# Substitutions in a nanobody designed against a GatB/YqeY domain-containing protein

Target, a GatB/YqeY domain-containing protein from an Acidobacteriota bacterium: MKSREKTTVNVLRMILSDLHNRKIAAGEDLDKEQIVAALRTAVKQRREAAEQFSQGGRQDRAEAELGEIEVIKAYLPKLLESDELSAAVDEAIANTGASLPSDMGKVMGQLMSRYQGRVDGKLANALVRQRLAG

Starting nanobody, numbered sequentially along the chain: QVQLQESGGGLVQPGGSLRLSCAASGTISGFEPWGWYRQAPGKERELVASILLWVLEKYAESVEGRFTISRDNVKNTLYLQMNSLKPEDTAMYYCRDELTLSWGQGTQVTVSS

All structures and outcomes here were computed rather than measured, with each effect judged by comparing predicted interfaces.

## Trial 1

The nanobody received S50->G in CDR2, with R96->F and E98->R in CDR3. S50 had packed against and hydrogen-bonded to target Y75, R96 had formed a salt bridge with target E5, and E98 had grazed target V9 and L12. The variant ranked worse than the starting design, which remained the baseline. R98 found a hydrogen bond to Y75, but G50 and F96 made no lasting contact, so the new bond probably could not replace the lost polar pairings.

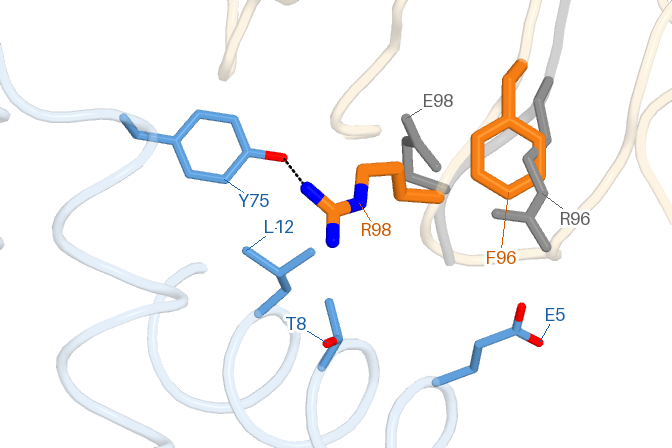
E98->R and R96->F near target E5, L12 and Y75, with old side chains gray, new ones orange and target residues blue. Only one of the repeated predictions is pictured each time, with dashes for its possible hydrogen bonds; a bond that most other predictions lack is treated as absent in the text.

## Trial 2

This trial combined S50->P, L52->F and L53->N in CDR2 with R96->S. S50 and L52 had rested on target Y75, L53 on target I35, and R96 had paired with target E5. Predicted binding was greatly reduced, and no reliable pose emerged. Removing the serine hydroxyl and arginine charge while reshaping the hydrophobic contacts may have been too much at once.

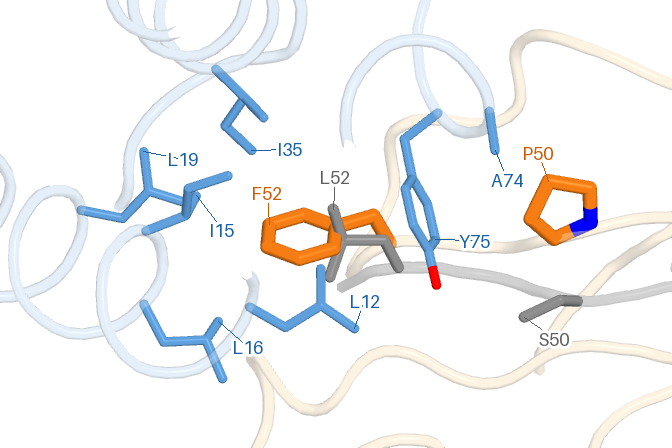
L52->F and S50->P near target L16, I35 and Y75.

## Trial 3

L56->M and K58->A in CDR2 accompanied L101->F in CDR3. L56 had contacted target I35 and Y75, K58 target A74 and Y75, and L101 target M1, E5 and V9. The set was predicted to be strongly deleterious, leaving the binder's placement uncertain. Alanine lacks the long stem that lysine can lay against a ring, though either leucine replacement could also be responsible.

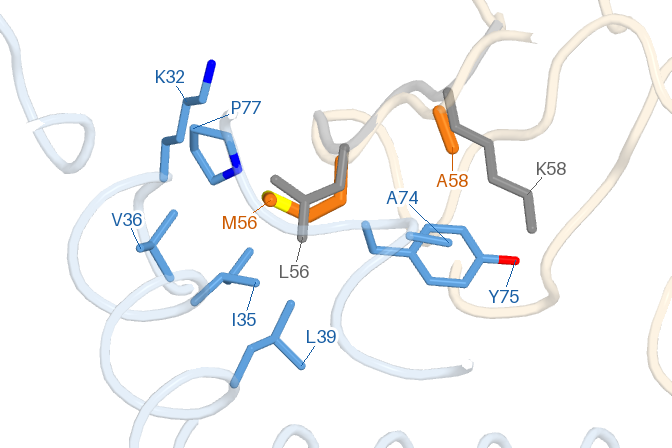
L56->M and K58->A near target I35, A74 and Y75.

## Trial 4

L56->Y alone replaced the CDR2 leucine lying against target I35 and Y75. The design ranked far worse, with no dependable pose. Here the loss belongs to one substitution, suggesting that this hydrophobic site suits a branched aliphatic side chain better than a larger, rigid ring bearing a hydroxyl.

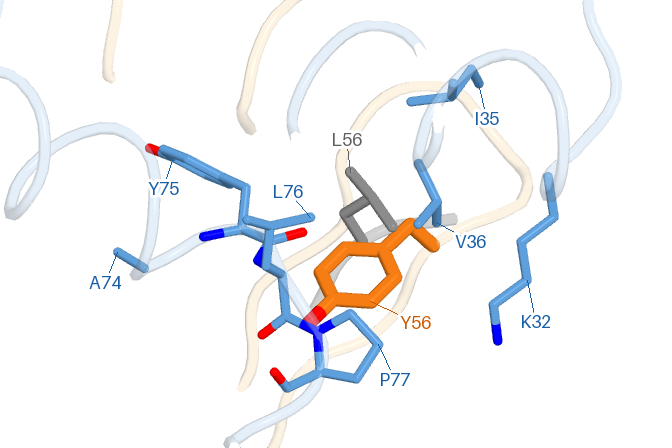
L56->Y near target K32, I35, V36 and Y75.

## Trial 5

V55->G and K58->E in CDR2 came with L99->F and L101->Y in CDR3. V55 had touched target K32, K58 target A74 and Y75, L99 target L12 and L16, and L101 target M1, E5 and V9. Predicted binding fell sharply, and the complex could not be modelled with confidence. The rings may have crowded the target helix, but the lost valine and reversed charge are also plausible causes.

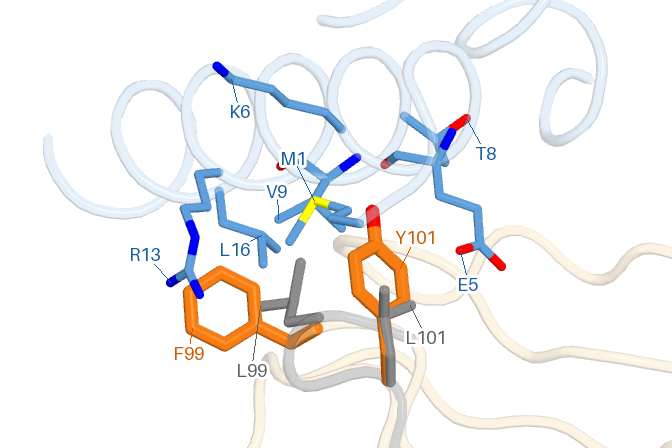
L101->Y and L99->F, laid onto the earlier design's pose, near target E5, V9, R13 and L16.

## Trial 6

The substitutions were G30->K and F31->L in CDR1, E57->T in CDR2 and L99->I in CDR3. G30 and E57 had made no persistent contact, F31 had brushed target L16, H20 and K23, and L99 had packed on target L12 and L16.

The variant ranked better and became the baseline. I99 kept the leucine's contacts and added target R13. L31 and T57 touched the target only lightly, while K30 sat near the like charge of target K23. Isoleucine's branching may fit the helix better, but no substitution was isolated.

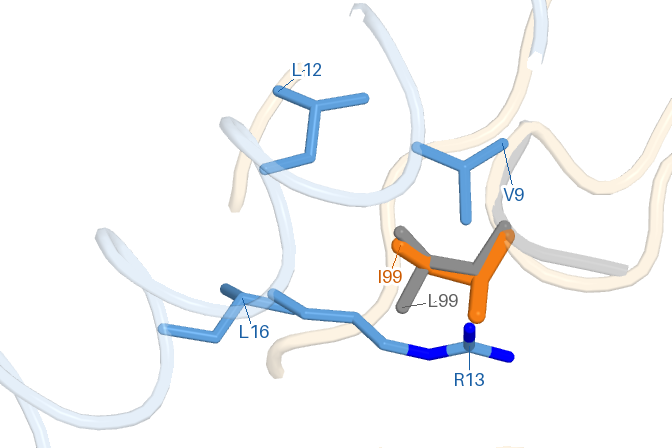
L99->I near target V9, L12, R13 and L16.

## Trial 7

P33->I in CDR1 was joined by S50->L and V55->E. P33 had skimmed target L12, L16 and Y75, S50 had hydrogen-bonded to Y75, and V55 had contacted target K32. Predicted binding was reduced. I33 packed more fully on the proline's neighbours and E55 lay against target I35, but L50 could only pack on Y75. The salt bridge from binder R96 also disappeared. The polar losses probably outweighed the extra packing.

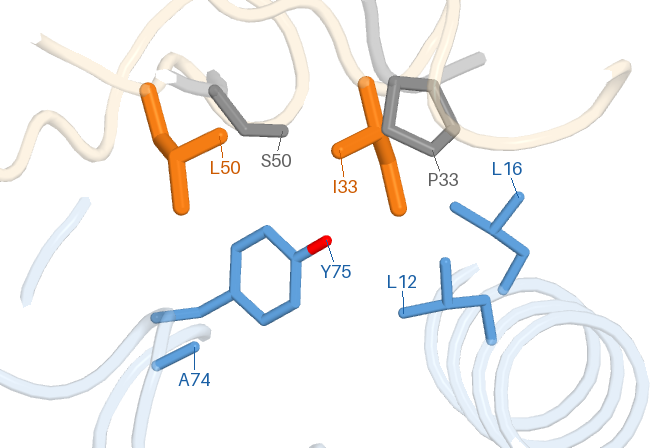
P33->I and S50->L near target L12, L16 and Y75.

## Trial 8

S50->R, L53->I and T57->S all lay in CDR2. S50 had bonded to target Y75, L53 had packed on target I35, and T57 had grazed target A74 and Y75. This design ranked far worse. I53 retained I35, while S57 made no stable contact. R50 lay against Y75 without a hydrogen bond, and binder K58 lost that ring, hinting that arginine is too large for the serine's place.

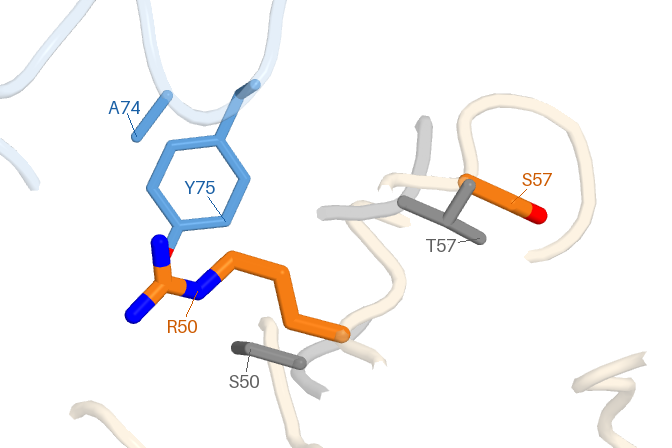
S50->R and T57->S near target A74 and Y75.

## Trial 9

L52->M, K58->F and R96->I replaced two residues resting on target Y75 and the partner of target E5. Together they were predicted to be highly deleterious, and no trustworthy pose remained. Isoleucine cannot form a salt bridge, which may have compounded the altered packing around Y75.

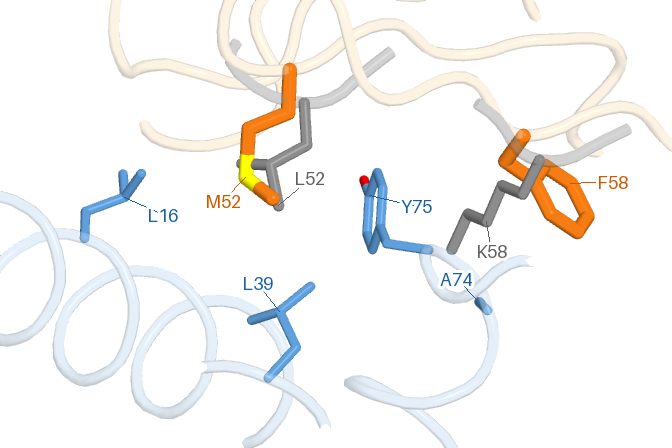
L52->M and K58->F near target L16, L39, A74 and Y75.

## Trial 10

Next came S50->T, L56->A and I99->V. S50 had bonded to target Y75, L56 had contacted target I35, and I99 had covered target L12, R13 and L16. Predicted binding was much reduced, without a settled pose. Shortening both hydrophobic side chains could have left gaps, and although threonine keeps a hydroxyl, its extra methyl may not fit.

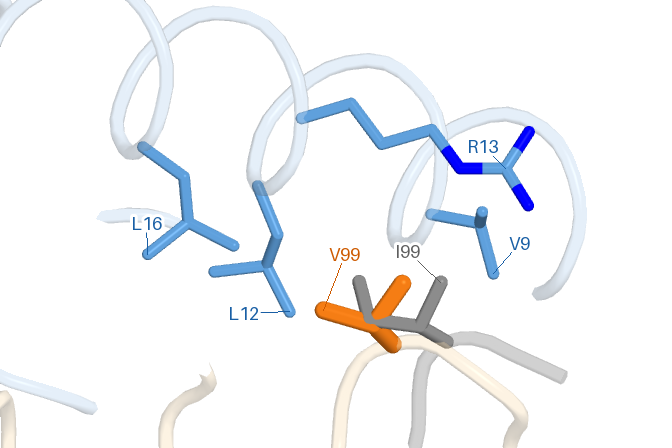
I99->V near target V9, L12, R13 and L16.

## Trial 11

L53->A shortened a CDR2 side chain that packed on target I35. It was predicted to be beneficial and was carried into the baseline. Alanine still reached I35, and binder L31 now packed on target L16, L19 and H20, although binder L101 lost target E5. Removing bulk may have let CDR1 settle closer to the helix.

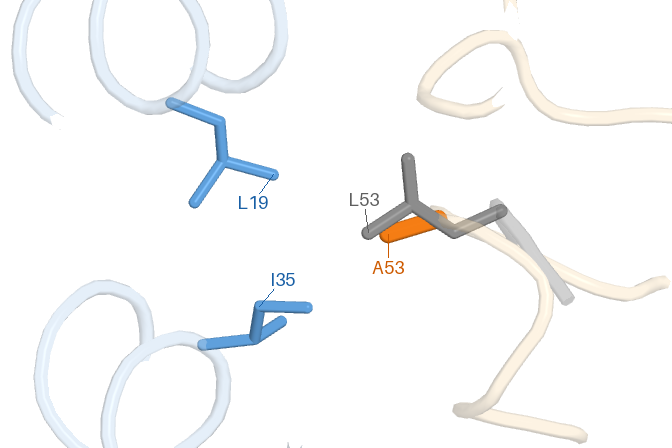
L53->A near target L19 and I35.

## Trial 12

CDR1 received S29->D, L31->I, E32->R and P33->V. S29 had no regular partner, L31 had packed on target L16, L19 and H20, E32 had brushed L16, and P33 had contacted target L12. Predicted binding was essentially unchanged, so the baseline stayed. Binder D29 hydrogen-bonded to H20, I31 added target K23, and V33 added target L16 and Y75. Binder I99 lost a backbone hydrogen bond to target R13, perhaps offsetting these gains.

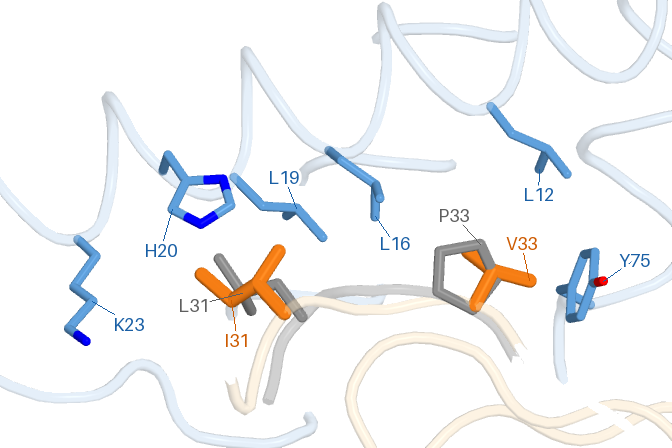
L31->I and P33->V near target L12, L16, H20 and Y75.

## Trial 13

E32->N removed the charge from a CDR1 residue that only grazed target L16. The substitution was predicted to be neutral and was not kept. N32 remained just as peripheral, while nearby packing shifted and binder I99 lost its backbone bond. Charge here seems to matter little.

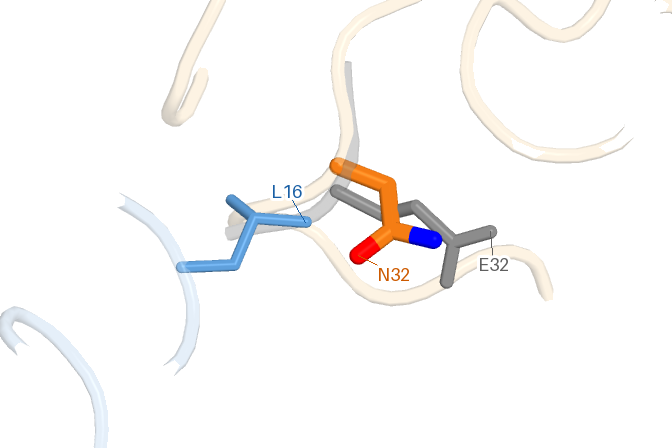
E32->N near target L16.

## Trial 14

L31->D, P33->V and W34->M in CDR1 were combined with T57->G. L31 had lain on target L16, L19 and H20, and P33 on target L12; W34 had no consistent contact and T57 only faint ones. The variant ranked about level with the baseline, which was retained. D31 lost the leucine's packing, while V33 added L16. Either valine compensated or position 31 contributes less than its contacts suggest.

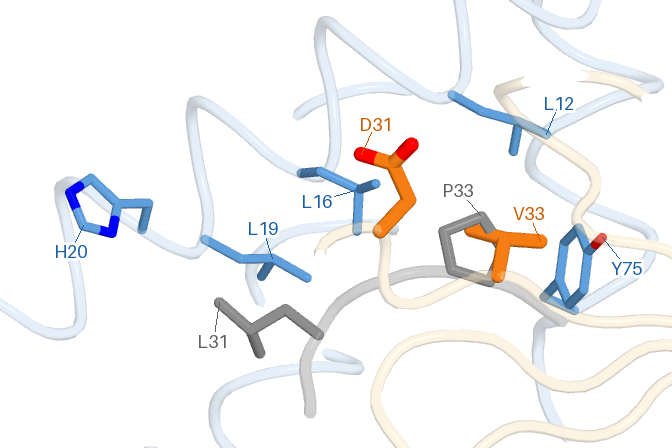
P33->V and L31->D near target L12, L16, L19 and H20.

## Trial 15

L56->N accompanied E98->G, I99->T and L101->V. In this baseline L56 touched target K32, I35, L39, Y75 and P77. E98 had skimmed target V9 and L12, I99 had packed on target L12, R13 and L16, and L101 on V9. The design ranked far worse and could not be placed reliably. Polar residues at 56 and 99 probably match these largely hydrophobic surfaces poorly.

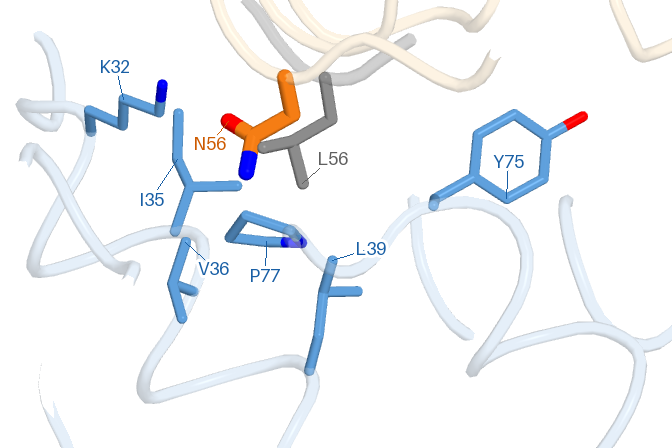
L56->N near target I35, L39, Y75 and P77.

## Trial 16

K58->Q exchanged the CDR2 lysine lying along target A74 and Y75. Predicted binding was about the same, and the baseline kept lysine. Glutamine preserved both contacts and added a hydrogen bond to Y75. A long, flexible side chain therefore seems more important here than a positive charge.

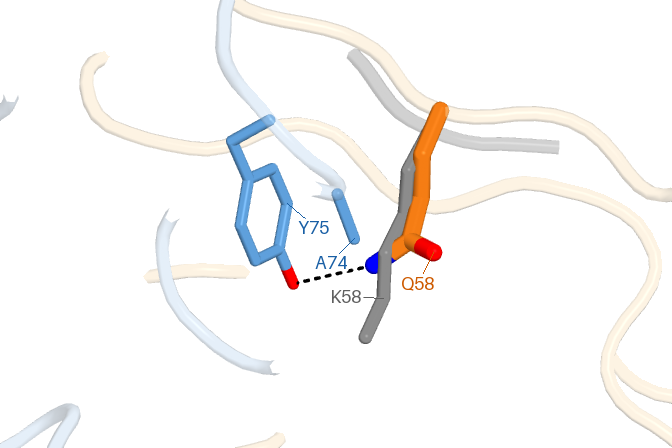
K58->Q near target A74 and Y75.

## Trial 17

E32->N and P33->V in CDR1 were paired with W54->G in CDR2. E32 had brushed target L16, P33 had packed on target L12, and W54 on target I35.

Predicted binding improved, and all three entered the baseline. V33 spanned target L12, L16 and Y75, binder L56 gained target V36, and G54 made no lasting contact. E32->N alone had been neutral, as had two combinations containing P33->V. Removing the bulky tryptophan may thus have helped the loops settle, but it was never tested separately.

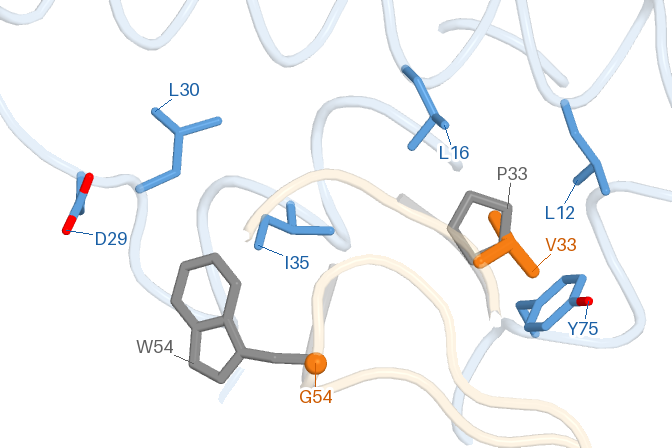
P33->V and W54->G near target L12, L16, I35 and Y75.

## Trial 18

This variant carried L31->F, N32->D, L56->F and R96->Y. L31 had contacted target L19 and H20, N32 had grazed target L16, L56 had packed on target K32, I35, V36, L39 and Y75, and R96 had paired with target E5.

It ranked far worse. F31 spread over more of the target, but F56 traded L39 for target P77, Y96 lost the salt bridge, and binder S50 no longer packed on Y75. A poorly fitting ring at 56 and the missing charge pair are likely contributors.

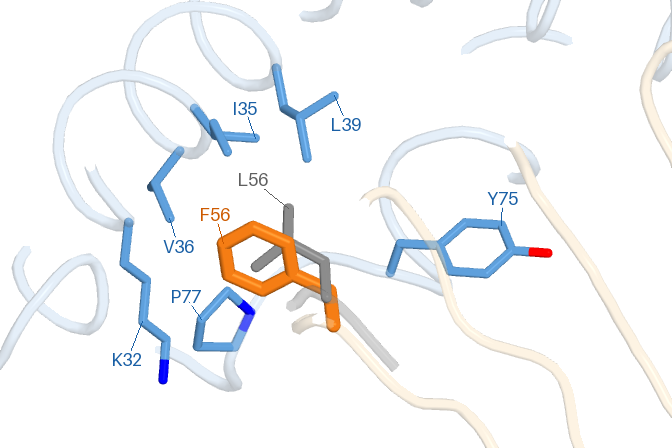
L56->F near target I35, L39, Y75 and P77.

## The best design

The design from trial 17 was best overall, ranking far better than the start with a confidently predicted interface. It carried G30->K, F31->L, E32->N, P33->V, L53->A, W54->G, E57->T and L99->I, and its K30 formed a salt bridge with target D29.

Its sequence: QVQLQESGGGLVQPGGSLRLSCAASGTISKLNVWGWYRQAPGKERELVASILAGVLTKYAESVEGRFTISRDNVKNTLYLQMNSLKPEDTAMYYCRDEITLSWGQGTQVTVSS

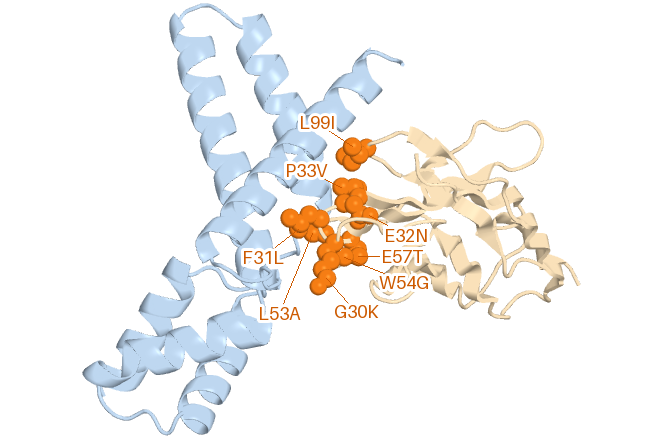
The whole final complex, with the target pale blue, the binder pale orange and side chains differing from the start as orange spheres.

## What this target wants from a binder

The predictions favored aliphatic side chains on the target's hydrophobic helix surfaces: L56 against I35, V36, L39 and Y75, I99 against L12, R13 and L16, V33 between L12, L16 and Y75, and L101 near V9. Around target Y75 they favored a small hydrogen-bonding serine at binder position 50, leucine at 52, and lysine or glutamine at 58. Target E5 was best served by binder R96. Binder positions 31 and 32 were more tolerant, and the best design had small residues at 53 and 54.

The predictions argued against replacing L56, most directly with tyrosine. Every variant that altered S50 or R96, or put an aromatic or smaller residue at 99 or 101, also ranked worse, though always alongside other substitutions. Added contacts alone did not ensure a better ranking.